# Questions at the Surface of a MarR Family Regulator

## The target and its site

What is the target? It is a MarR family transcriptional regulator from Actinomycetes, possibly shown as a single domain; proteins of this family bind DNA and control gene expression.

Target sequence: MADHGWTQTSTLTKLQQLIDLSAAAPAAVARREGLSTSELHALRHLAVGPVGPVELARRLGVTTAASSGVVDRLVSHGHVVRRPHAADGRRTEVVLTESGRTEMLRMLAPMFAGLAAMDSALSPADRAVVDRYLDGALAAVRAIT

What is the binder? It is an antibody Fv. H: marks its heavy chain, L: its light chain, and each chain is numbered sequentially. Unprefixed residues belong to the target.

Starting binder sequence: VH: QVQLVQSGAEVKKPGESVKVSCKASGYDFTEYQMHWVRQAPGQGLEWMGWINPSSGRTQYNEKFKGRVTITADKSTSTAYMELSSLRSEDTAVYYCARWSASYDYWGQGTTVTVSS VL: DIQMTQSPSSLSASVGDRVTITCKASQNVYGLLAWYQQKPGKAPKLLISSFGKLQSGVPSRFSGSGSGTDFTLTISSLQPEDFATYFCQQNYEYPTTFGQGTKVEIK

Predicted complex (target, then binder):
């Protein structure tokens, strides 16, 4: 390890800390709100748009039976509904309700407010530097995915 | 479009109950929480509770502890708020309001007067 | 519970005036704050939703700003239809709570 020429810079240390904290954050929020980590993970996927049950299971990395259980619990909370697919009524999709969207926003608001304040303080020049750094970090992580 | 129509004014005696209805139209009733908010004469607004019509889940303001019950009937797109053991200080206008991170649509209000 | 304190309680202004109303929360509400307008005998009307978002159909003379615990509603050029009572509301935690109101009157 030491002979790889790795230098632990302050930016690399903070990037590692952010990755570790981001991996832990869903569990902390889930415990506060009485949700499993799978349920919170499902909500994050559904915030982008409706998802079919099989595709949701694939995104969660679980069986379709396990995914169905996650959805059932989210339905019981009122955060999602199952609906016929708009283009093909035989198919089903899982959809975040507006009530689910607004509750997820409340749960994550402290993080979003902090990130927005930090990001809005960047000058255009500083933003360009940060963009280049993050692009490089994304490329490095994608190399092993 | 979106419309919330409440039941008419009520006059009650202390110790009685009142049940106010709120009929929703122009949107999918099950997608949004319905909240109940009251306003005593010359006073500010006070949140009473909400219902999620899709799940039936509710949450109530602790101030009303056991006196308020909120229900919904999906088949008629109607929410109900019942306040029991009425007191003179419960005299207020009672509103239903649709929740979307804030209250984007309100019912017209229902005046409840509690007097002996 | 989060206490919401508005100032002033009332103000008198003329058409064309710039009006500012402030709202202070007893703790951080993380931008989850709304502003409502209420005219006598009417239900409140939403003006500004969370993060200062102007509602569709609300004139651009209304704006919301602020963060943390301190928020401001600004009416850049007061119009005759703007004489009303204004309320702020925090939507971060239950019970959701309102300021006591600010009455804007004709001078």
């Amino acid at each position: 390890m030491a002979d790889h020429g790795w230098t632990q810079t302050s930016t690399l240390t903070k990037l590692q800390q952010l990755i570790d904290l981001s991996a832990a954050a869903p569990a902390a929020v889930a415990r506060r709100e009485g949700l499993s980590t799978s349920e919170l993970h499902a909500l994050r996927h559904l915030a982008v748009g409706p998802v079919g049950p099989v595709e949701l299971a694939r995104r969660l990395g679980v069986t379709t039976a396990a995914s169905s259980g996650v959805v059932d619990r989210l339905v019981s909370h009122g955060h999602v509904v199952r609906r016929p697919h708009a283009a093909d009524g035989r198919r089903t999709e899982v959809v975040l309700t507006e009530s689910g969207r607004t509750e997820m926003l409340r749960m994550l608001a402290p993080m979003f407010a902090g990130l927005a304040a930090m990001d809005s303080a960047l000058s255009p020049a500083d933003r360009a530097v940060v963009d280049r750094y993050l692009d490089g970090a994304l490329a490095a992580v994608r190399a092993i995915t | 479009q979106v419309q919330l129509v409440q039941s008419g004014a009520e006059v009650k005696k202390p110790g009685e109950s009142v049940k106010v209805s709120c009929k929703a139209s122009g949107y999918d009733f099950t997608e949004y929480q319905m909240h109940w908010v009251r306003q005593a004469p010359g006073q500010g607004l006070e949140w009473m509770g909400w219902i999620n019509p899709s799940s039936g889940r509710t949450q109530y303001n602790e101030k009303f502890k056991g006196r308020v019950t909120i229900t919904a009937d999906k088949s008629t797109s109607t929410a109900y708020m019942e306040l029991s053991s009425l007191r003179s200080e419960d005299t207020a206008v009672y509103y239903c309001a649709r929740w979307s991170a804030s209250y984007d649509y309100w019912g017209q209000g229902t005046t409840v007067t509690v007097s002996s | 519970d989060i206490q919401m304190t508005q100032s002033p309680s009332s103000l008198s202004a003329s058409v064309g005036d710039r009006v500012t109303i402030t709202c202070k929360a007893s703790q951080n509400v993380y931008g989850l704050l709304a502003w409502y307008q209420q005219k006598p005998g009417k239900a409140p009307k939403l003006l500004i939703s969370s993060f200062g978002k102007l509602q569709s159909g609300v004139p651009s003379r209304f704006s919301g700003s602020g963060s943390g615990t301190d928020f401001t509603l600004t009416i850049s050029s007061l119009q005759p239809e703007d004489f009303a009572t204004y309320f702020c509301q925090q939507n971060y935690e239950y019970p959701t709570t309102f300021g006591q109101g600010t009455k804007v009157e004709i001078k």

Where does it sit? The heavy chain faces a loop around Gly78 and His79, nearby strands, and the stretch from Thr97 to Glu103. The light chain covers a helix running from Leu105 to Ala113. All structures and outcomes here are computed by a predictive model; no assay has measured any binding.

## Heavy CDR1 and CDR2, with their neighbours

H:Asp28 forms a salt bridge with Arg83, and L:Leu32 packs against Arg106 and Ala109. Is the mutant with H:p.Asp28Gln and L:p.Leu32Ile predicted to improve on the starting design, the first running best?

Result: No, it is predicted to be a step backward, so the running best stays. H:Gln28 has no steady target contact, while L:Ile32 keeps its packing. H:Glu31 also loses a backbone bond with Ser99, despite new light-chain bonds to Arg106. Neutral glutamine cannot replace aspartate's charge, which may contribute, but the two replacements were not separated.

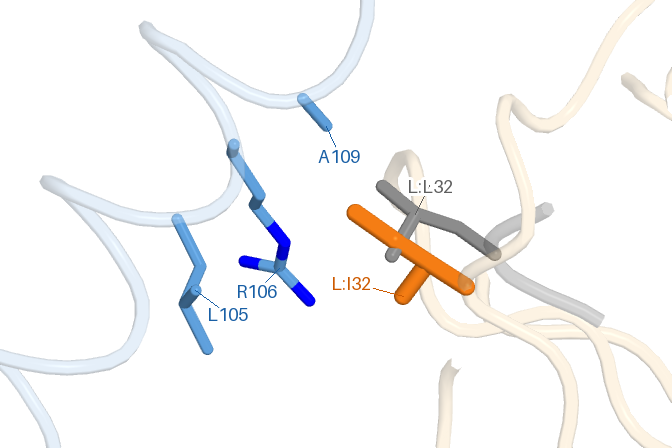
L:p.Leu32Ile near Leu105, Arg106 and Ala109, with the old side chain gray, the new one orange and the target blue. Dashes in these pictures mark polar contacts in a single prediction; the text counts only contacts that most of the models share.

H:Ser54 just grazes Gly78, and H:Trp99 just grazes Thr102. Evaluate H:p.Ser54Ala with H:p.Trp99Asp: better, worse or equivalent?

Result: Equivalent, by prediction; the running best stays. H:Ala54 has no steady contact, and H:Asp99 only skims Glu98 and Thr102. New hydrogen bonds reach Thr102 and Arg106 from elsewhere in the binder. The original side chains made little contact, so there was probably little to lose.

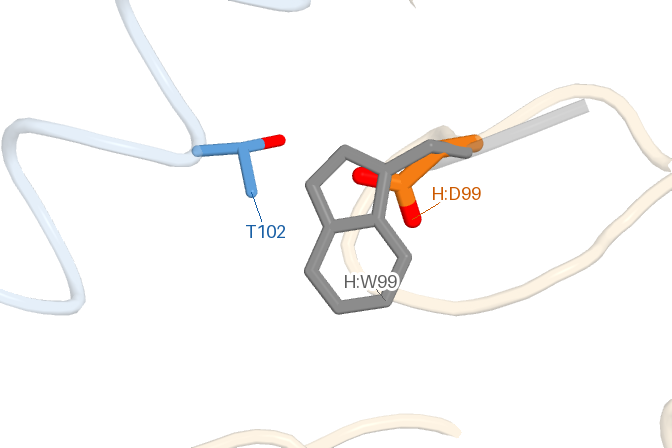
H:p.Trp99Asp beside Thr102.

H:Ser54 is again the subject, still only grazing Gly78. Does H:p.Ser54Asn alone strengthen or weaken the complex?

Result: Neither, according to the prediction, and the running best is unchanged. The H:Asn54 side chain hydrogen-bonds to the backbone of Val80, but H:Glu31 loses its salt bridge with Arg83. The gain and the loss may offset each other.

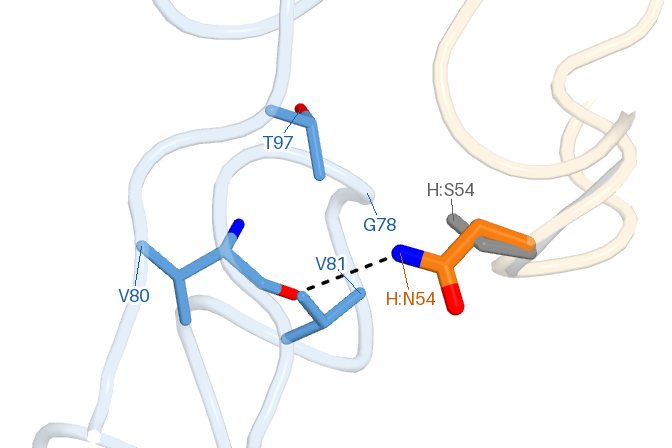
H:p.Ser54Asn near Gly78, Val80, Val81 and Thr97.

## Heavy CDR3 and its partners

H:Ala101 makes only slight contact with Thr102. Should H:p.Ala101Leu be prioritized when choosing which binders to make?

Result: Yes; predicted binding rises, and H:Leu101 is carried forward in a new running best. It packs against Thr102 and Leu105. The H:Glu31 side chain now bonds to the backbone of Glu98 but loses its salt bridge with Arg83, and L:Phe51 no longer packs on Leu105. The larger nonpolar side chain plausibly helps by covering more of the surface.

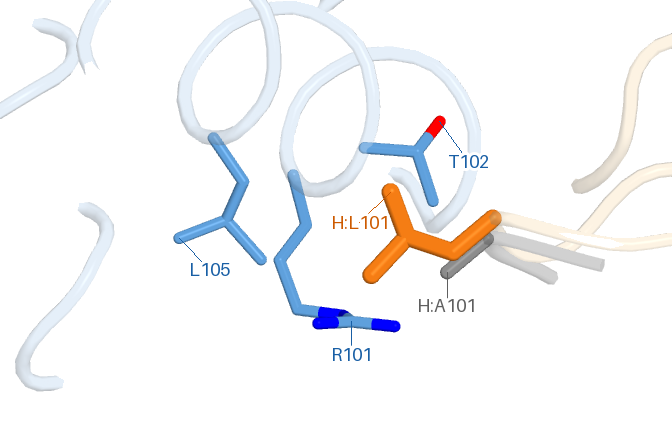
H:p.Ala101Leu near Arg101, Thr102 and Leu105.

H:Leu101 now packs on Thr102 and Leu105, while L:Tyr94 hydrogen-bonds to Glu103. Assume H:p.Leu101Val and L:p.Tyr94Ser are introduced together. Is binding predicted to drop?

Result: Yes, by a large margin, so the running best stays. H:Val101 keeps both packing contacts, but L:Ser94 has no steady contact. H:Glu31 also loses its side-chain bond to Glu98's backbone. Serine is much smaller than tyrosine and may not reach Glu103, though the pair leaves the blame unassigned.

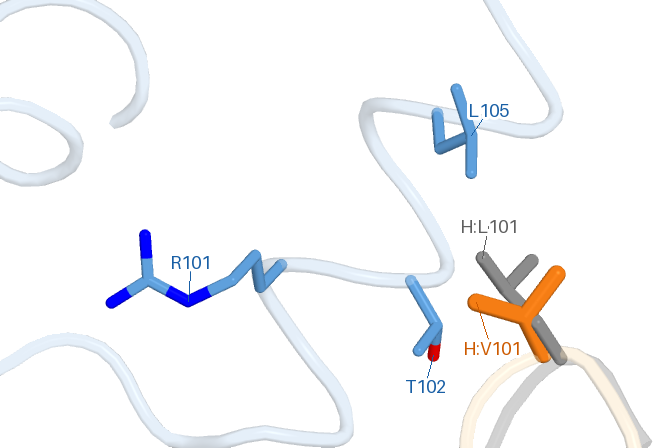
H:p.Leu101Val near Arg101, Thr102 and Leu105.

H:Ser55 packs on His77, and H:Leu101 still covers Thr102 and Leu105. Would the mutant with H:p.Ser55His and H:p.Leu101Ile be a predicted improvement on the running best?

Result: No, it is predicted to be far worse, and the running best stays. H:His55 gains side-chain bonds to the backbone of Ser76, His77 and Gly78, yet H:Ile101 touches only Thr102 and L:Tyr94 loses its bond to Glu103. Losing that polar link may matter more than the new bonds, but the pair does not settle it.

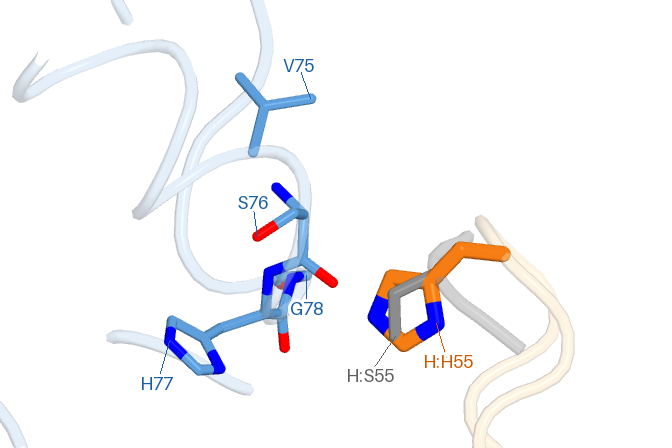
H:p.Ser55His near Val75, Ser76, His77 and Gly78.

The H:Asn52 side chain bonds to Ser99 and to the backbone of Gly78; H:Leu101 packs as before. Evaluate H:p.Asn52Val with H:p.Leu101Met: better, worse or equivalent?

Result: Equivalent, as modelled, so the running best stays. H:Val52 trades its bonds for packing on Gly78, and H:Met101 keeps both leucine contacts. H:Gln33 picks up a bond to Ser99, which may compensate for the one lost.

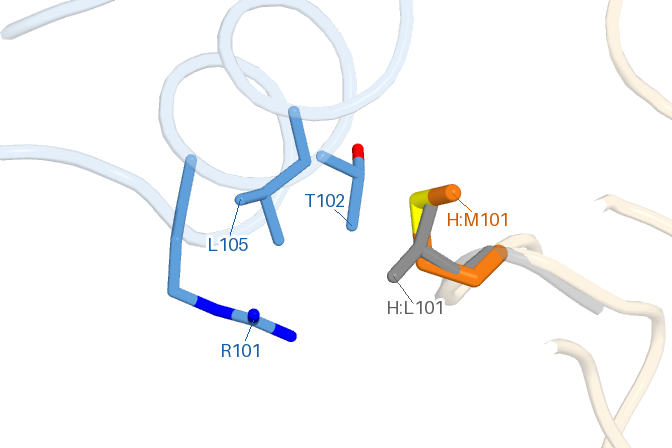
H:p.Leu101Met near Arg101, Thr102 and Leu105.

## Light CDR1 and the facing heavy loops

L:Tyr30 packs on Ala109, Pro110 and Ala113, with L:Leu32 beside it on Arg106 and Ala109. Does combining L:p.Tyr30Asn and L:p.Leu32Phe strengthen or weaken the complex?

Result: It weakens it greatly, by prediction, and the running best stays. The model offers no trustworthy placement, so no new contacts can be read. Asparagine is smaller and more polar than tyrosine, perhaps a poor match for this largely nonpolar patch; the phenylalanine's share is unknown.

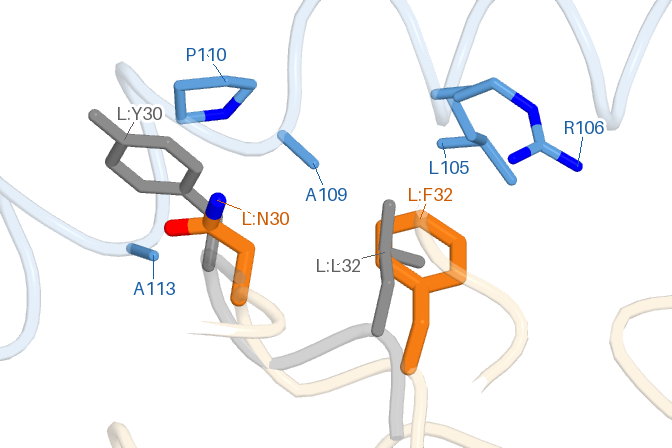
L:p.Tyr30Asn and L:p.Leu32Phe near Leu105, Arg106, Ala109, Pro110 and Ala113.

H:Glu31 packs on Thr97, shares backbone bonds with Glu98 and Ser99, and adds a side-chain bond to Glu98's backbone. H:Asn52 bonds to Ser99 and Gly78's backbone. Should a mutant with H:p.Glu31Met and H:p.Asn52Ile be prioritized?

Result: Yes; binding is predicted to rise, and both replacements join the running best. H:Met31 keeps the packing and backbone bonds, while H:Ile52 packs on Gly78. H:Gln33 now bonds to and packs on Ser99, and H:Arg57 bonds to His77's backbone. Removing a negative charge near Glu98 may help, though the pair shares any credit.

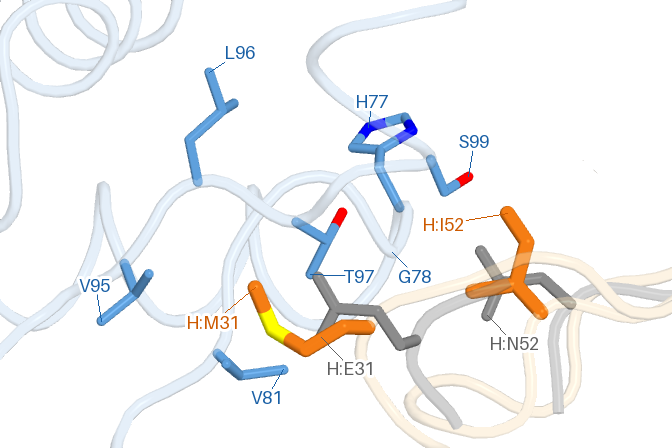
H:p.Glu31Met and H:p.Asn52Ile near His77, Gly78, Val81, Val95, Leu96, Thr97 and Ser99.

H:Leu101 packs on Thr102 and Leu105, and L:Leu32 on Arg106 and Ala109. Assume H:p.Leu101Gln and L:p.Leu32Tyr are introduced. Is binding predicted to drop?

Result: Yes, severely; the running best stays. Again the model cannot place the binder reliably, so there are no contacts to interpret. Both replacements bring polar groups to spots held by nonpolar side chains, a possible reason that cannot be divided between them.

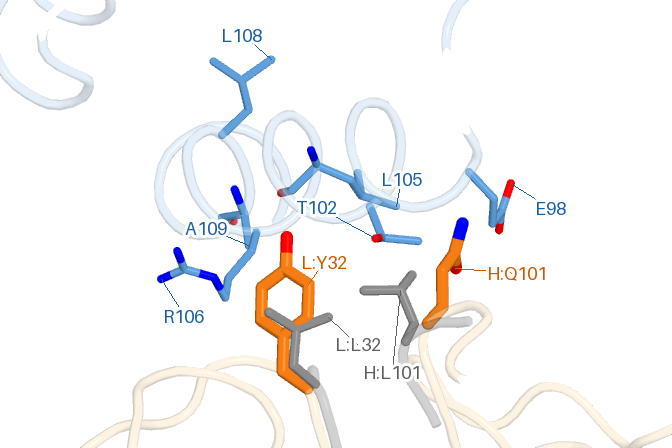
L:p.Leu32Tyr and H:p.Leu101Gln laid onto the earlier design's pose, near Glu98, Thr102, Leu105, Arg106, Leu108 and Ala109.

## Heavy CDR1 beside Thr97 to Glu103

H:Thr30 lightly touches Val81 and Thr97. H:Gln33 bonds to Ser99 and Glu103 and packs on Ser99. Is the mutant with H:p.Thr30Ile and H:p.Gln33Ser predicted to improve on the running best?

Result: No, the two are roughly equal by prediction, and the running best stays. H:Ile30 makes the same light touches, while H:Ser33 only brushes Ser99. The contacts do not explain why losing the glutamine bonds costs so little.

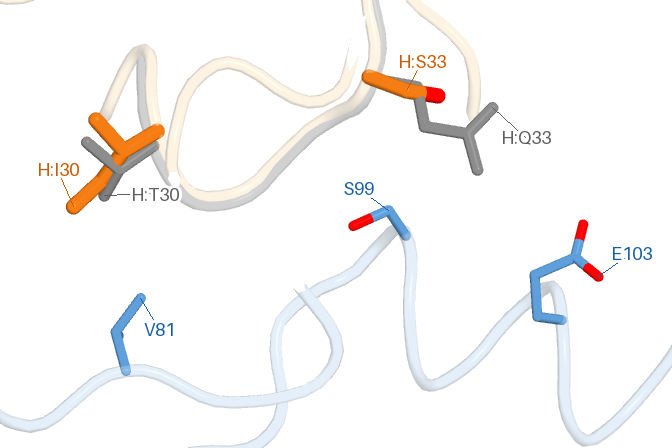
H:p.Gln33Ser and H:p.Thr30Ile near Val81, Ser99 and Glu103.

H:Met31 packs on Thr97 and shares backbone bonds with Glu98 and Ser99; H:Gln33 has the contacts just described. Evaluate H:p.Met31Leu with H:p.Gln33His: better, worse or equivalent?

Result: Worse, by prediction, so the running best stays. H:Leu31 preserves every listed contact of methionine, and H:His33 packs on Ser99 without the bonds to Ser99 and Glu103. Since serine also lost those bonds at no predicted cost, the contacts leave this drop unexplained.

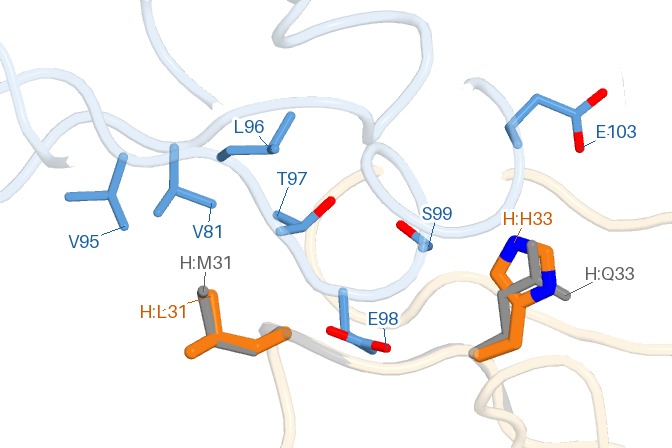
H:p.Met31Leu and H:p.Gln33His near Val81, Val95, Leu96, Thr97, Glu98, Ser99 and Glu103.

## Light CDR3, heavy CDR3 and the edge of heavy CDR2

H:Ser55 packs on Ser76. L:Tyr92 packs on Pro110, and its backbone bonds to Arg106. Does the mutant with H:p.Ser55Gly and L:p.Tyr92Ile form a stronger or weaker complex?

Result: Neither, as predicted; the running best stays. H:Gly55 only skims Val75 and Ser76, and L:Ile92 loses Pro110 but keeps the backbone bond. H:Ile52 gains packing on Ser99, while H:Arg57 loses its bond to His77's backbone. The surviving backbone bond may soften the effect of changing L:Tyr92.

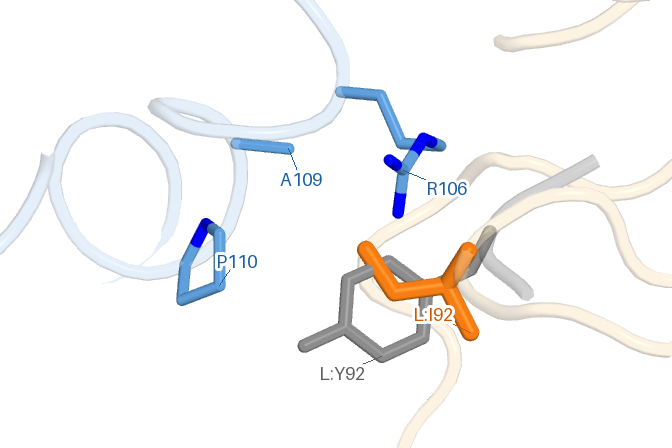
L:p.Tyr92Ile near Arg106, Ala109 and Pro110.

H:Leu101 packs on Thr102 and Leu105, whereas L:Asn91 merely grazes Arg106. Is there reason to prioritize H:p.Leu101Gly with L:p.Asn91Gly?

Result: No particular reason; predicted binding is unchanged, and the running best stays. H:Gly101 only grazes Thr102, L:Gly91 still grazes Arg106, and H:Ser100 loses its bond to Glu98. These losses do not explain an even result, which tempers any simple claim that H:101 must be large.

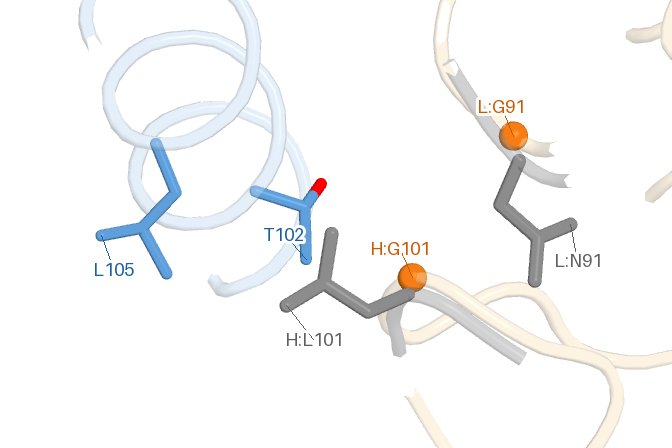
H:p.Leu101Gly and L:p.Asn91Gly near Thr102 and Leu105.

H:Leu101 is now replaced alone, starting from the same two packing contacts. Assume H:p.Leu101Phe is introduced. Is binding predicted to drop?

Result: No, it is predicted to stay level, and the running best is kept. H:Phe101 packs on Thr102, Leu105 and also Arg106. Leucine may already supply enough nonpolar cover for the extra contact to add little.

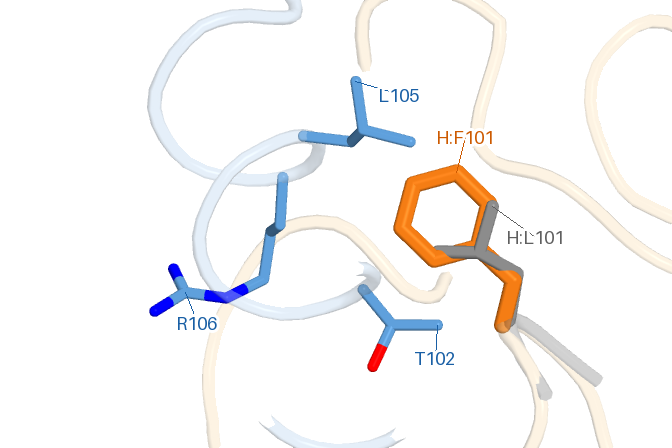
H:p.Leu101Phe near Thr102, Leu105 and Arg106.

H:Trp99 grazes Glu98 and Thr102. L:Tyr94 bonds to Glu103 and packs on Arg106. Is the mutant with H:p.Trp99Tyr and L:p.Tyr94Arg predicted to improve on the running best?

Result: Yes, an improvement by prediction, and both replacements are carried forward. H:Tyr99 grazes Glu98, Thr102 and Glu103. L:Arg94 forms a salt bridge with Glu103, although it also sits near the like-charged Arg106. Opposite charges at Glu103 offer a plausible reason, but H:Tyr99 may share the credit.

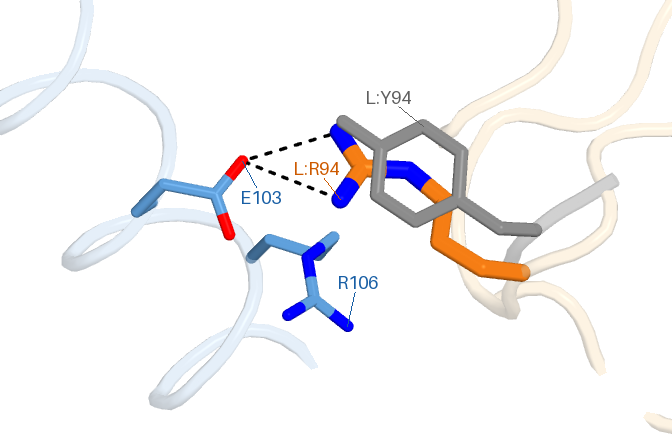
L:p.Tyr94Arg near Glu103 and Arg106.

## The overall best and what this target wants

Which design leads? It is the last mutant, predicted to bind far better than the start. It carries H:p.Glu31Met, H:p.Asn52Ile, H:p.Trp99Tyr, H:p.Ala101Leu and L:p.Tyr94Arg.

Final binder sequence: VH: QVQLVQSGAEVKKPGESVKVSCKASGYDFTMYQMHWVRQAPGQGLEWMGWIIPSSGRTQYNEKFKGRVTITADKSTSTAYMELSSLRSEDTAVYYCARYSLSYDYWGQGTTVTVSS VL: DIQMTQSPSSLSASVGDRVTITCKASQNVYGLLAWYQQKPGKAPKLLISSFGKLQSGVPSRFSGSGSGTDFTLTISSLQPEDFATYFCQQNYERPTTFGQGTKVEIK

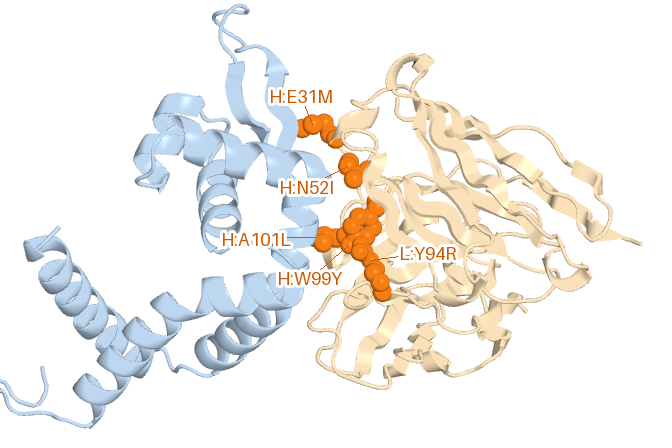
The whole final complex, with the target pale blue, the binder pale orange and the side chains that differ from the start as orange spheres.

What do the predictions favor on the light chain? They favor keeping L:Tyr30 and L:Leu32 over the helix around Arg106 to Ala113. Asparagine at L:30, and phenylalanine or tyrosine at L:32, appear only in pairs that fare far worse, so caution is wiser than blame. At L:94, a side chain that engages Glu103 looks valuable: arginine is in the best design, serine in a poor pair.

And on the heavy chain? Leucine at H:101 is a clear predicted gain over alanine, and phenylalanine matches it. Methionine and even glycine hold level in pairs, while valine, isoleucine and glutamine occur in much weaker ones; size alone is not the rule. Nonpolar side chains suit H:31 and H:52, with methionine and isoleucine in the best design. H:Gln33 contacts Ser99 and Glu103, but serine is tolerated in a pair; histidine appears in a weaker one.

What else deserves care? H:Arg57 and H:Ser100, never replaced, contact His77 and Glu98 in the best design. A small residue at H:55 is the safer choice, since histidine occurs in a much weaker pair. Neutralizing H:Asp28 also carries risk, though that result came from a pair too.